Interviewer: The target is a LysM domain-containing protein from Bacillaceae: MKKGKAWVMAVLCGIFFFAGHADAATIHTVKRGDTLWKIAKQYGVPLKQLMQKNRKDDRLYPGEKLIIPNAGITAAEKDLLARLVHAEAKGEPYAGKVAVATVVLNRVDHPDFPDTIRAVIYERSGGHYAFTPVANGTINEPADRESYRAVEEALAFRGLGNGSLYFYNPKTAKSKWLRSRPVTVVIGNHVFAK

The starting binder is: MSEEVRDAVDEIQNKLITYGLFFVEKFGVSKDTENKIMGYVHIFLSSNNDAMYSRLEDKEGGNLEEVLEELLEQLLEELEKIKEEQ

Structure prediction before any mutation:
Amino acid sequence: MKKGKAWVMAVLCGIFFFAGHADAATIHTVKRGDTLWKIAKQYGVPLKQLMQKNRKDDRLYPGEKLIIPNAGITAAEKDLLARLVHAEAKGEPYAGKVAVATVVLNRVDHPDFPDTIRAVIYERSGGHYAFTPVANGTINEPADRESYRAVEEALAFRGLGNGSLYFYNPKTAKSKWLRSRPVTVVIGNHVFAK
Amino acid sequence: MSEEVRDAVDEIQNKLITYGLFFVEKFGVSKDTENKIMGYVHIFLSSNNDAMYSRLEDKEGGNLEEVLEELLEQLLEELEKIKEEQ
């Protein structure tokens, strides 16, 4: 009995969809003084992906070619995240700026939150914006260099760490639910939690 | 800030991160403990960022090797505590 007539078409359509998103690989030629960490920050890509893509763990030699993975983050998204960090963490220690950026990236990577940086930053819950700088317009102020560096570090460390999803100033935060979340770290004026 | 100091800070940070990753692999810790360890490594880097720049710009703060050795000792002490708590 012959049963081979109908199954041929469905398989072919599904396979080619992924091939349409391949871009030319970005290649970095290692210079003296380079490290995987420095390169990860320079390109805004996760260190672990950079290491895995190139099968490297620590040692680099000048002249080596590294394939830079595509992190899927645009310059506009990087700038938006930097502006949020600037507005939320103005006057905070550098570690606090990195941690704010990290919370946003952790949310993007978490199934309970929107899956883009913009959608996370502009998220509304109960008719209110998740982040005060969106509500009051300070999100539109230019980010300083330190906030940009903090975002680059957070991008390079993406996928590692304790998974903080929230932060608040304990002197001003009113939410009992938020204050009940397990604390991961306290930096400057902010409590970070999951 | 000189390029030499930036390169030195990047090298120290790279070694601290790599050591944390090696520590996790060597001791085969649980995923939860791995997350705590790498979370601490990240905060440790970020918290020492300004101090690394300040010390390396000022000879009285030490050279690369001295700063790295001091930070590695502090990091390892804390990583051992986290491992022991699992």

Every structure and outcome here is a computed prediction, with no binding measurements behind it.

Is the mutant with glutamate in place of the binder's Arg6 a weaker or stronger partner for the target?

Designer: Far stronger, the prediction says. Arg6, in the first helix, has no lasting target contact, whereas glutamate forms a salt bridge with target Arg149. A negative charge probably suits that positive neighbour. This mutant becomes the incumbent, the design we build on and compare against.

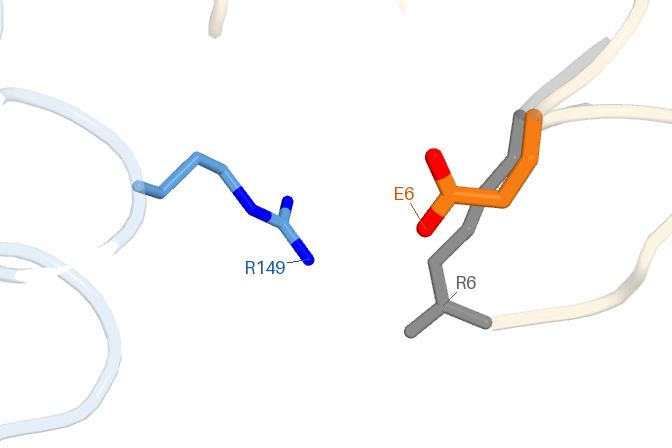
Glutamate in place of Arg6 near target Arg149, with the old side chain gray, the new one orange and the target blue. The close-ups each come from a single predicted structure, whose polar contacts are dashed; the text follows the consensus of the predictions, so the two can differ.

Interviewer: Would threonine in place of His42, with arginine in place of Leu76, make a stronger or weaker candidate?

Designer: Neither; predicted binding is about equal, so the incumbent stays. His42, in the second helix, rests against target Val98, Glu153 and Phe157 and hydrogen bonds to Glu153. Threonine keeps only Phe157, though new contacts from binder Leu45 and Tyr53 may compensate. Position 76, in the third helix, makes no lasting contact either way.

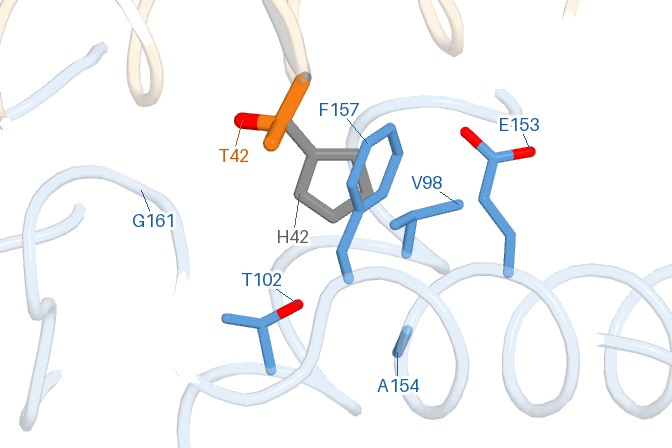
Threonine in place of His42, with target Val98, Glu153 and Phe157.

Interviewer: True or false: aspartate in place of Ser47 weakens binding.

Designer: True, by a wide predicted margin. Ser47, in the second helix, just grazes target Ala95. Aspartate finds no stable partner, and binder Glu6 loses its salt bridge while contacts with target Tyr94 and Val98 drop away. Charge may be unwelcome beside this largely nonpolar patch.

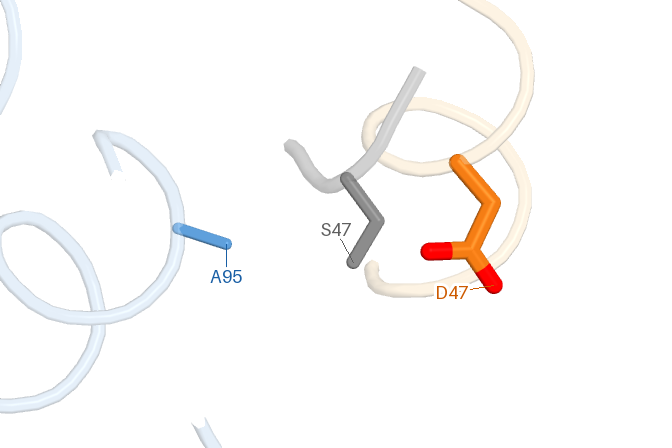
Aspartate in place of Ser47, with target Ala95.

Interviewer: Does lysine in place of Glu34 give a weaker or stronger partner?

Designer: Much weaker, as modelled. Glu34, in the second helix, forms a salt bridge with target Lys48. Lysine puts two positive charges together, presumably turning attraction into repulsion.

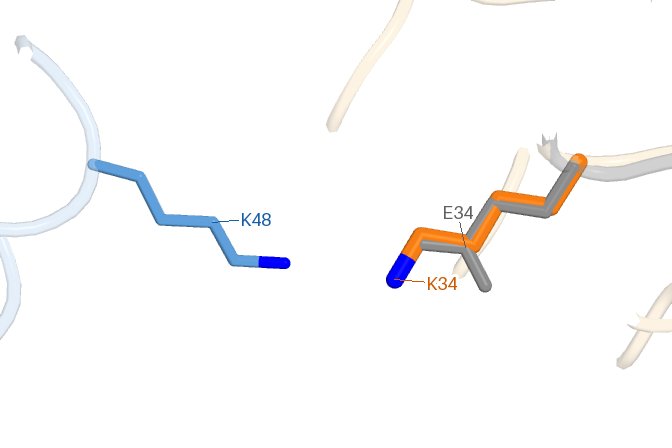
Lysine in place of Glu34, with target Lys48.

Interviewer: Would tyrosine in place of Asp10 make a stronger or weaker candidate?

Designer: A far weaker one is predicted. Asp10, in the first helix, touches target Lys38 and pairs with the charge of Lys41. Tyrosine lies against both and target Trp37 but loses the salt bridge, and those from binder Glu6 and Glu34 go too. Aromatic packing seems a poor substitute for charge here.

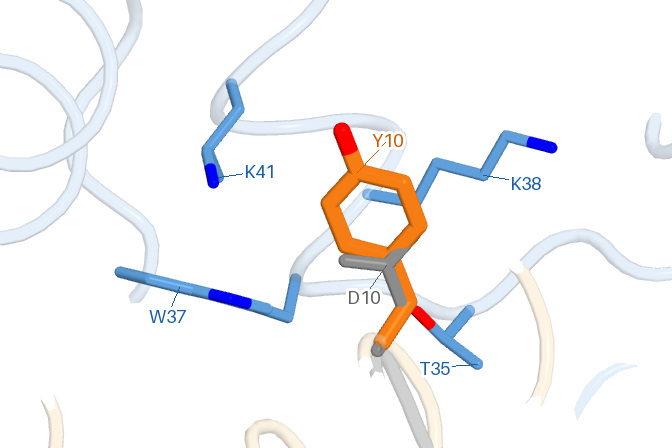
Tyrosine in place of Asp10, with target Trp37, Lys38 and Lys41.

Interviewer: True or false: threonines in place of both Asn14 and His42 weaken binding.

Designer: True, computed binding falls sharply. Asn14, in the first helix, nestles against target Thr35 and Trp37, hydrogen bonding to Trp37's backbone and to Asp58. Threonine engages only Thr35. Binder Thr42 again keeps just target Phe157, and binder Glu6's bridge disappears. Since Thr42 is tolerated in the earlier pair, losing Asn14 is the likelier cause, though it isn't isolated.

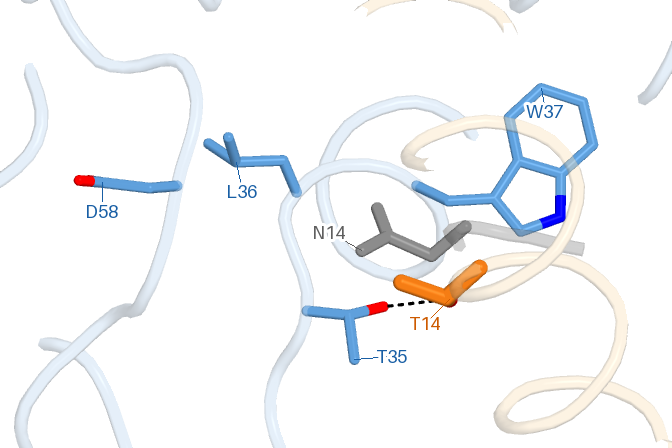
Threonine in place of Asn14, with target Thr35, Trp37 and Asp58.

Interviewer: Is the mutant with threonine in place of Tyr53 a weaker or stronger partner?

Designer: Weaker, by prediction. Tyr53, in the second helix, only brushes target Arg149, and threonine has no lasting contact. That small loss explains little, but binder Leu45 and Ser46 also lose packing, perhaps because the helix sits differently.

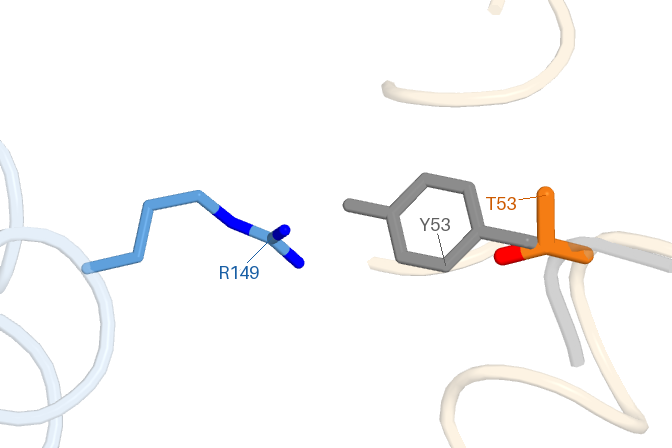
Threonine in place of Tyr53, with target Arg149.

Interviewer: Would lysine in place of Gln13 make a stronger or weaker candidate?

Designer: Stronger, the modelling suggests. Gln13, in the first helix, hydrogen bonds to target Trp37 and Lys41. Lysine gives up those bonds, still leans on Trp37, and forms a salt bridge with target Glu153. That pairing apparently outweighs the losses, which include binder His42's hydrogen bond to the same glutamate. The incumbent now carries Glu6 and Lys13.

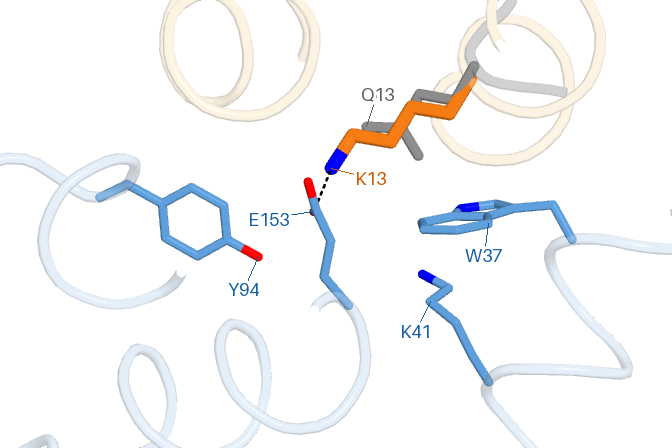
Lysine in place of Gln13, with target Trp37, Lys41 and Glu153.

Interviewer: True or false: tyrosine in place of Asn49, with glutamine in place of Tyr53, weakens binding.

Designer: True, and the predicted drop is large. In the second helix, Tyr49 keeps asparagine's contact with target Tyr94 and adds packing and a hydrogen bond to target Arg149, which binder position 53 stops brushing. Binder Val41 and Ser46 lose some packing. These contacts don't clearly explain the drop or single out either mutation.

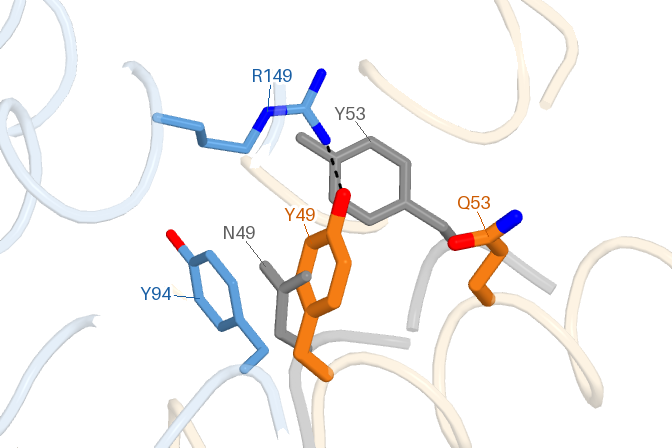
Tyrosine in place of Asn49 and glutamine in place of Tyr53, with target Tyr94 and Arg149.

Interviewer: With valine in place of Lys13 and tyrosine in place of Gly39, is the binder a weaker or stronger partner?

Designer: Far weaker, as computed. Valine still touches target Trp37 but cannot pair with Glu153. Gly39, in the second helix, skims target Gly161 and Asn162, while tyrosine presses against Asn162, Thr184 and Val185. Binder Glu6's bridge also goes. Lost charge, added bulk or both could be responsible.

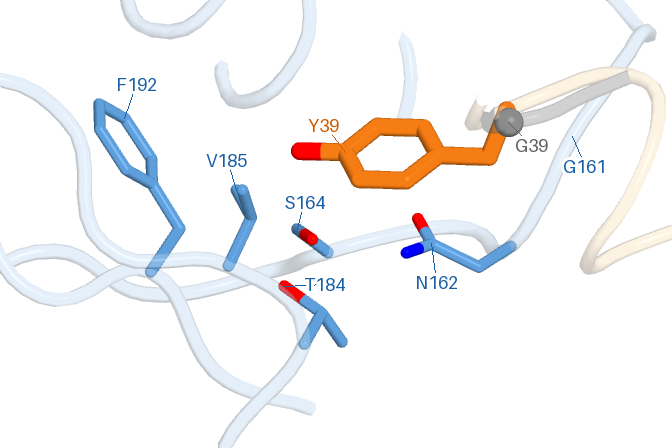
Tyrosine in place of Gly39, with target Asn162, Thr184 and Val185.

Interviewer: Would valine in place of Leu45 make a stronger or weaker candidate?

Designer: Neither; expected binding is about the same, so leucine stays. In the incumbent, this second-helix residue hardly reaches target Glu153, and valine makes no lasting contact. There is probably little to lose.

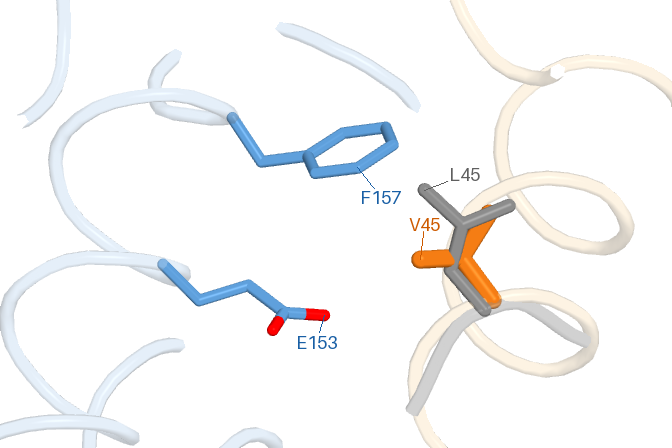
Valine in place of Leu45, with target Glu153 and Phe157.

Interviewer: True or false: glutamine in place of Asp10 weakens binding.

Designer: True, it is predicted to weaken. Glutamine hydrogen bonds to target Trp37 and Lys41 but surrenders aspartate's packing and its salt bridge to Lys41. As with tyrosine, the missing charge appears to matter.

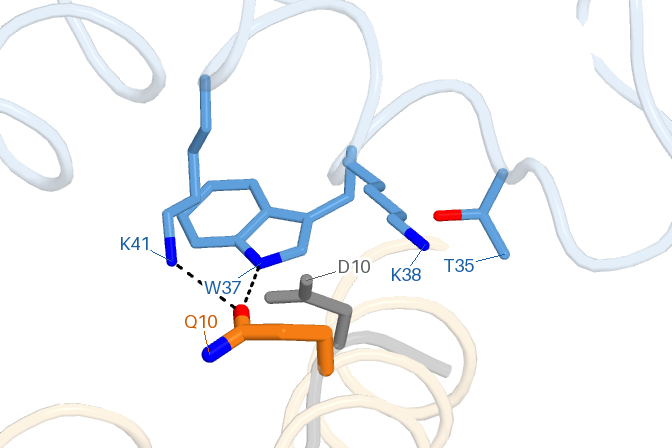
Glutamine in place of Asp10, with target Trp37, Lys38 and Lys41.

Interviewer: Does proline in place of Leu21 give a weaker or stronger partner?

Designer: Much weaker, in the prediction. Leucine makes a hydrophobic contact with target Met51 that proline loses. Proline also lacks the backbone hydrogen used in helical bonding, so it may disturb the first helix.

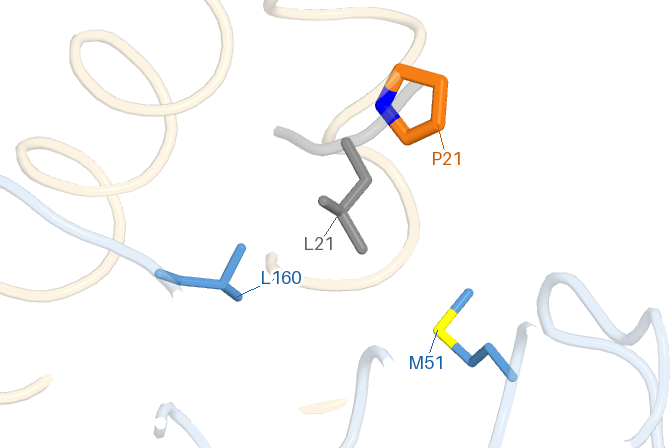
Proline in place of Leu21, with target Met51 and Leu160.

Interviewer: Would tryptophan in place of Asp10, with serine in place of Gly39, make a stronger or weaker candidate?

Designer: Far weaker, as modelled. Tryptophan lies against target Trp37, Lys41 and Glu152 without aspartate's salt bridge. Serine adds hydrogen bonds to target Asn162, while binder Ile43 leaves target Val185. The result fits a preference for negative charge at position 10, though serine may contribute.

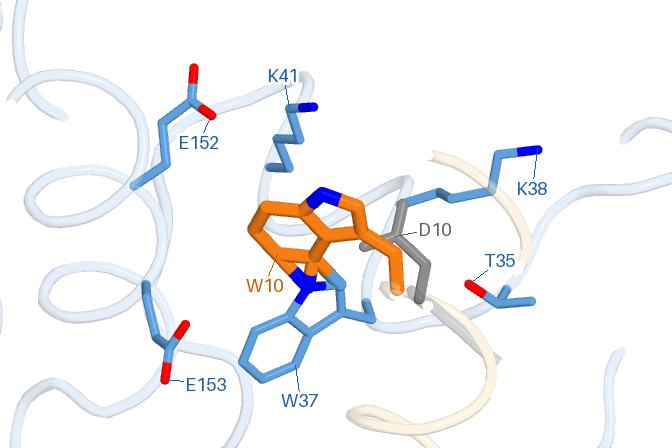
Tryptophan in place of Asp10, with target Trp37, Lys41 and Glu152.

Interviewer: True or false: valine in place of Ile17 weakens binding.

Designer: False; predicted binding barely shifts, and isoleucine stays. From the first helix, both side chains touch target Trp37, Leu47 and Phe157, so this hydrophobic patch seems to tolerate one less carbon.

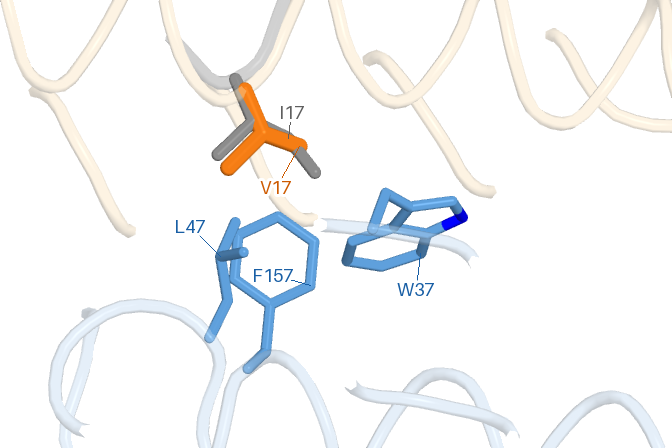
Valine in place of Ile17, with target Trp37, Leu47 and Phe157.

Interviewer: With threonine in place of His42 and valine in place of Ile43, is the binder a weaker or stronger partner?

Designer: Stronger, the prediction indicates, and both mutations are kept. The incumbent's His42 touches target Val98, Thr102 and Phe157; threonine retains only Phe157, which binder Leu45 now joins. Val43 keeps isoleucine's contact with target Val185 and adds Ile187, both strand residues. Smaller side chains may let the second helix settle better, but neither mutation can take sole credit.

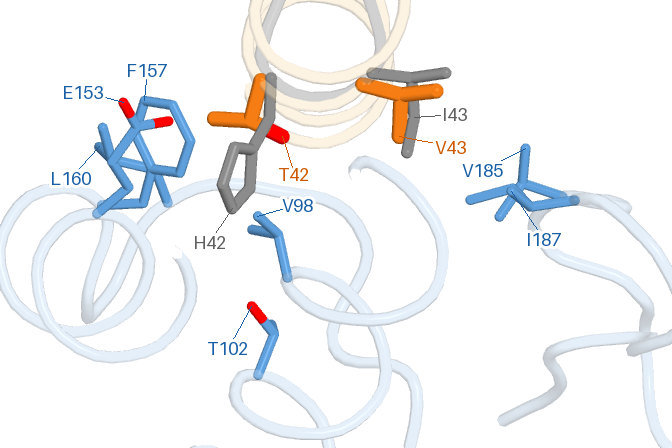
Threonine in place of His42 and valine in place of Ile43, with target Phe157, Val185 and Ile187.

Interviewer: Which design comes out best overall?

Designer: The one carrying Glu6, Lys13, Thr42 and Val43, predicted to bind far better than the start: MSEEVEDAVDEIKNKLITYGLFFVEKFGVSKDTENKIMGYVTVFLSSNNDAMYSRLEDKEGGNLEEVLEELLEQLLEELEKIKEEQ

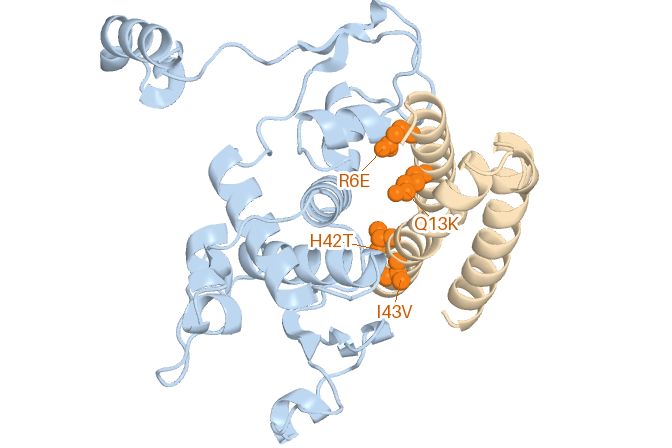
The final complex, with the target pale blue, the binder pale orange and side chains that differ from the start as orange spheres.

Interviewer: What does this target want from a binder?

Designer: The predictions favor matched charges: acidic side chains at binder positions 6, 10 and 34, facing target Arg149, Lys41 and Lys48, and lysine at 13 facing target Glu153. Binder Asp7 also pairs with target Lys38, though no mutant tests it.

They favor hydrophobic residues at binder positions 17 and 21, against target Trp37, Leu47, Phe157 and Met51, and probably asparagine at 14 for its hydrogen bonding. On the second helix, they prefer the compact Thr42 and Val43 together, with Ser47 and Tyr53 retained.

They disfavor uncharged replacements at 10, proline at 21, lysine at 34 and aspartate at 47. Added aromatic bulk brings new contacts, yet every mutant carrying it here is predicted to bind much worse.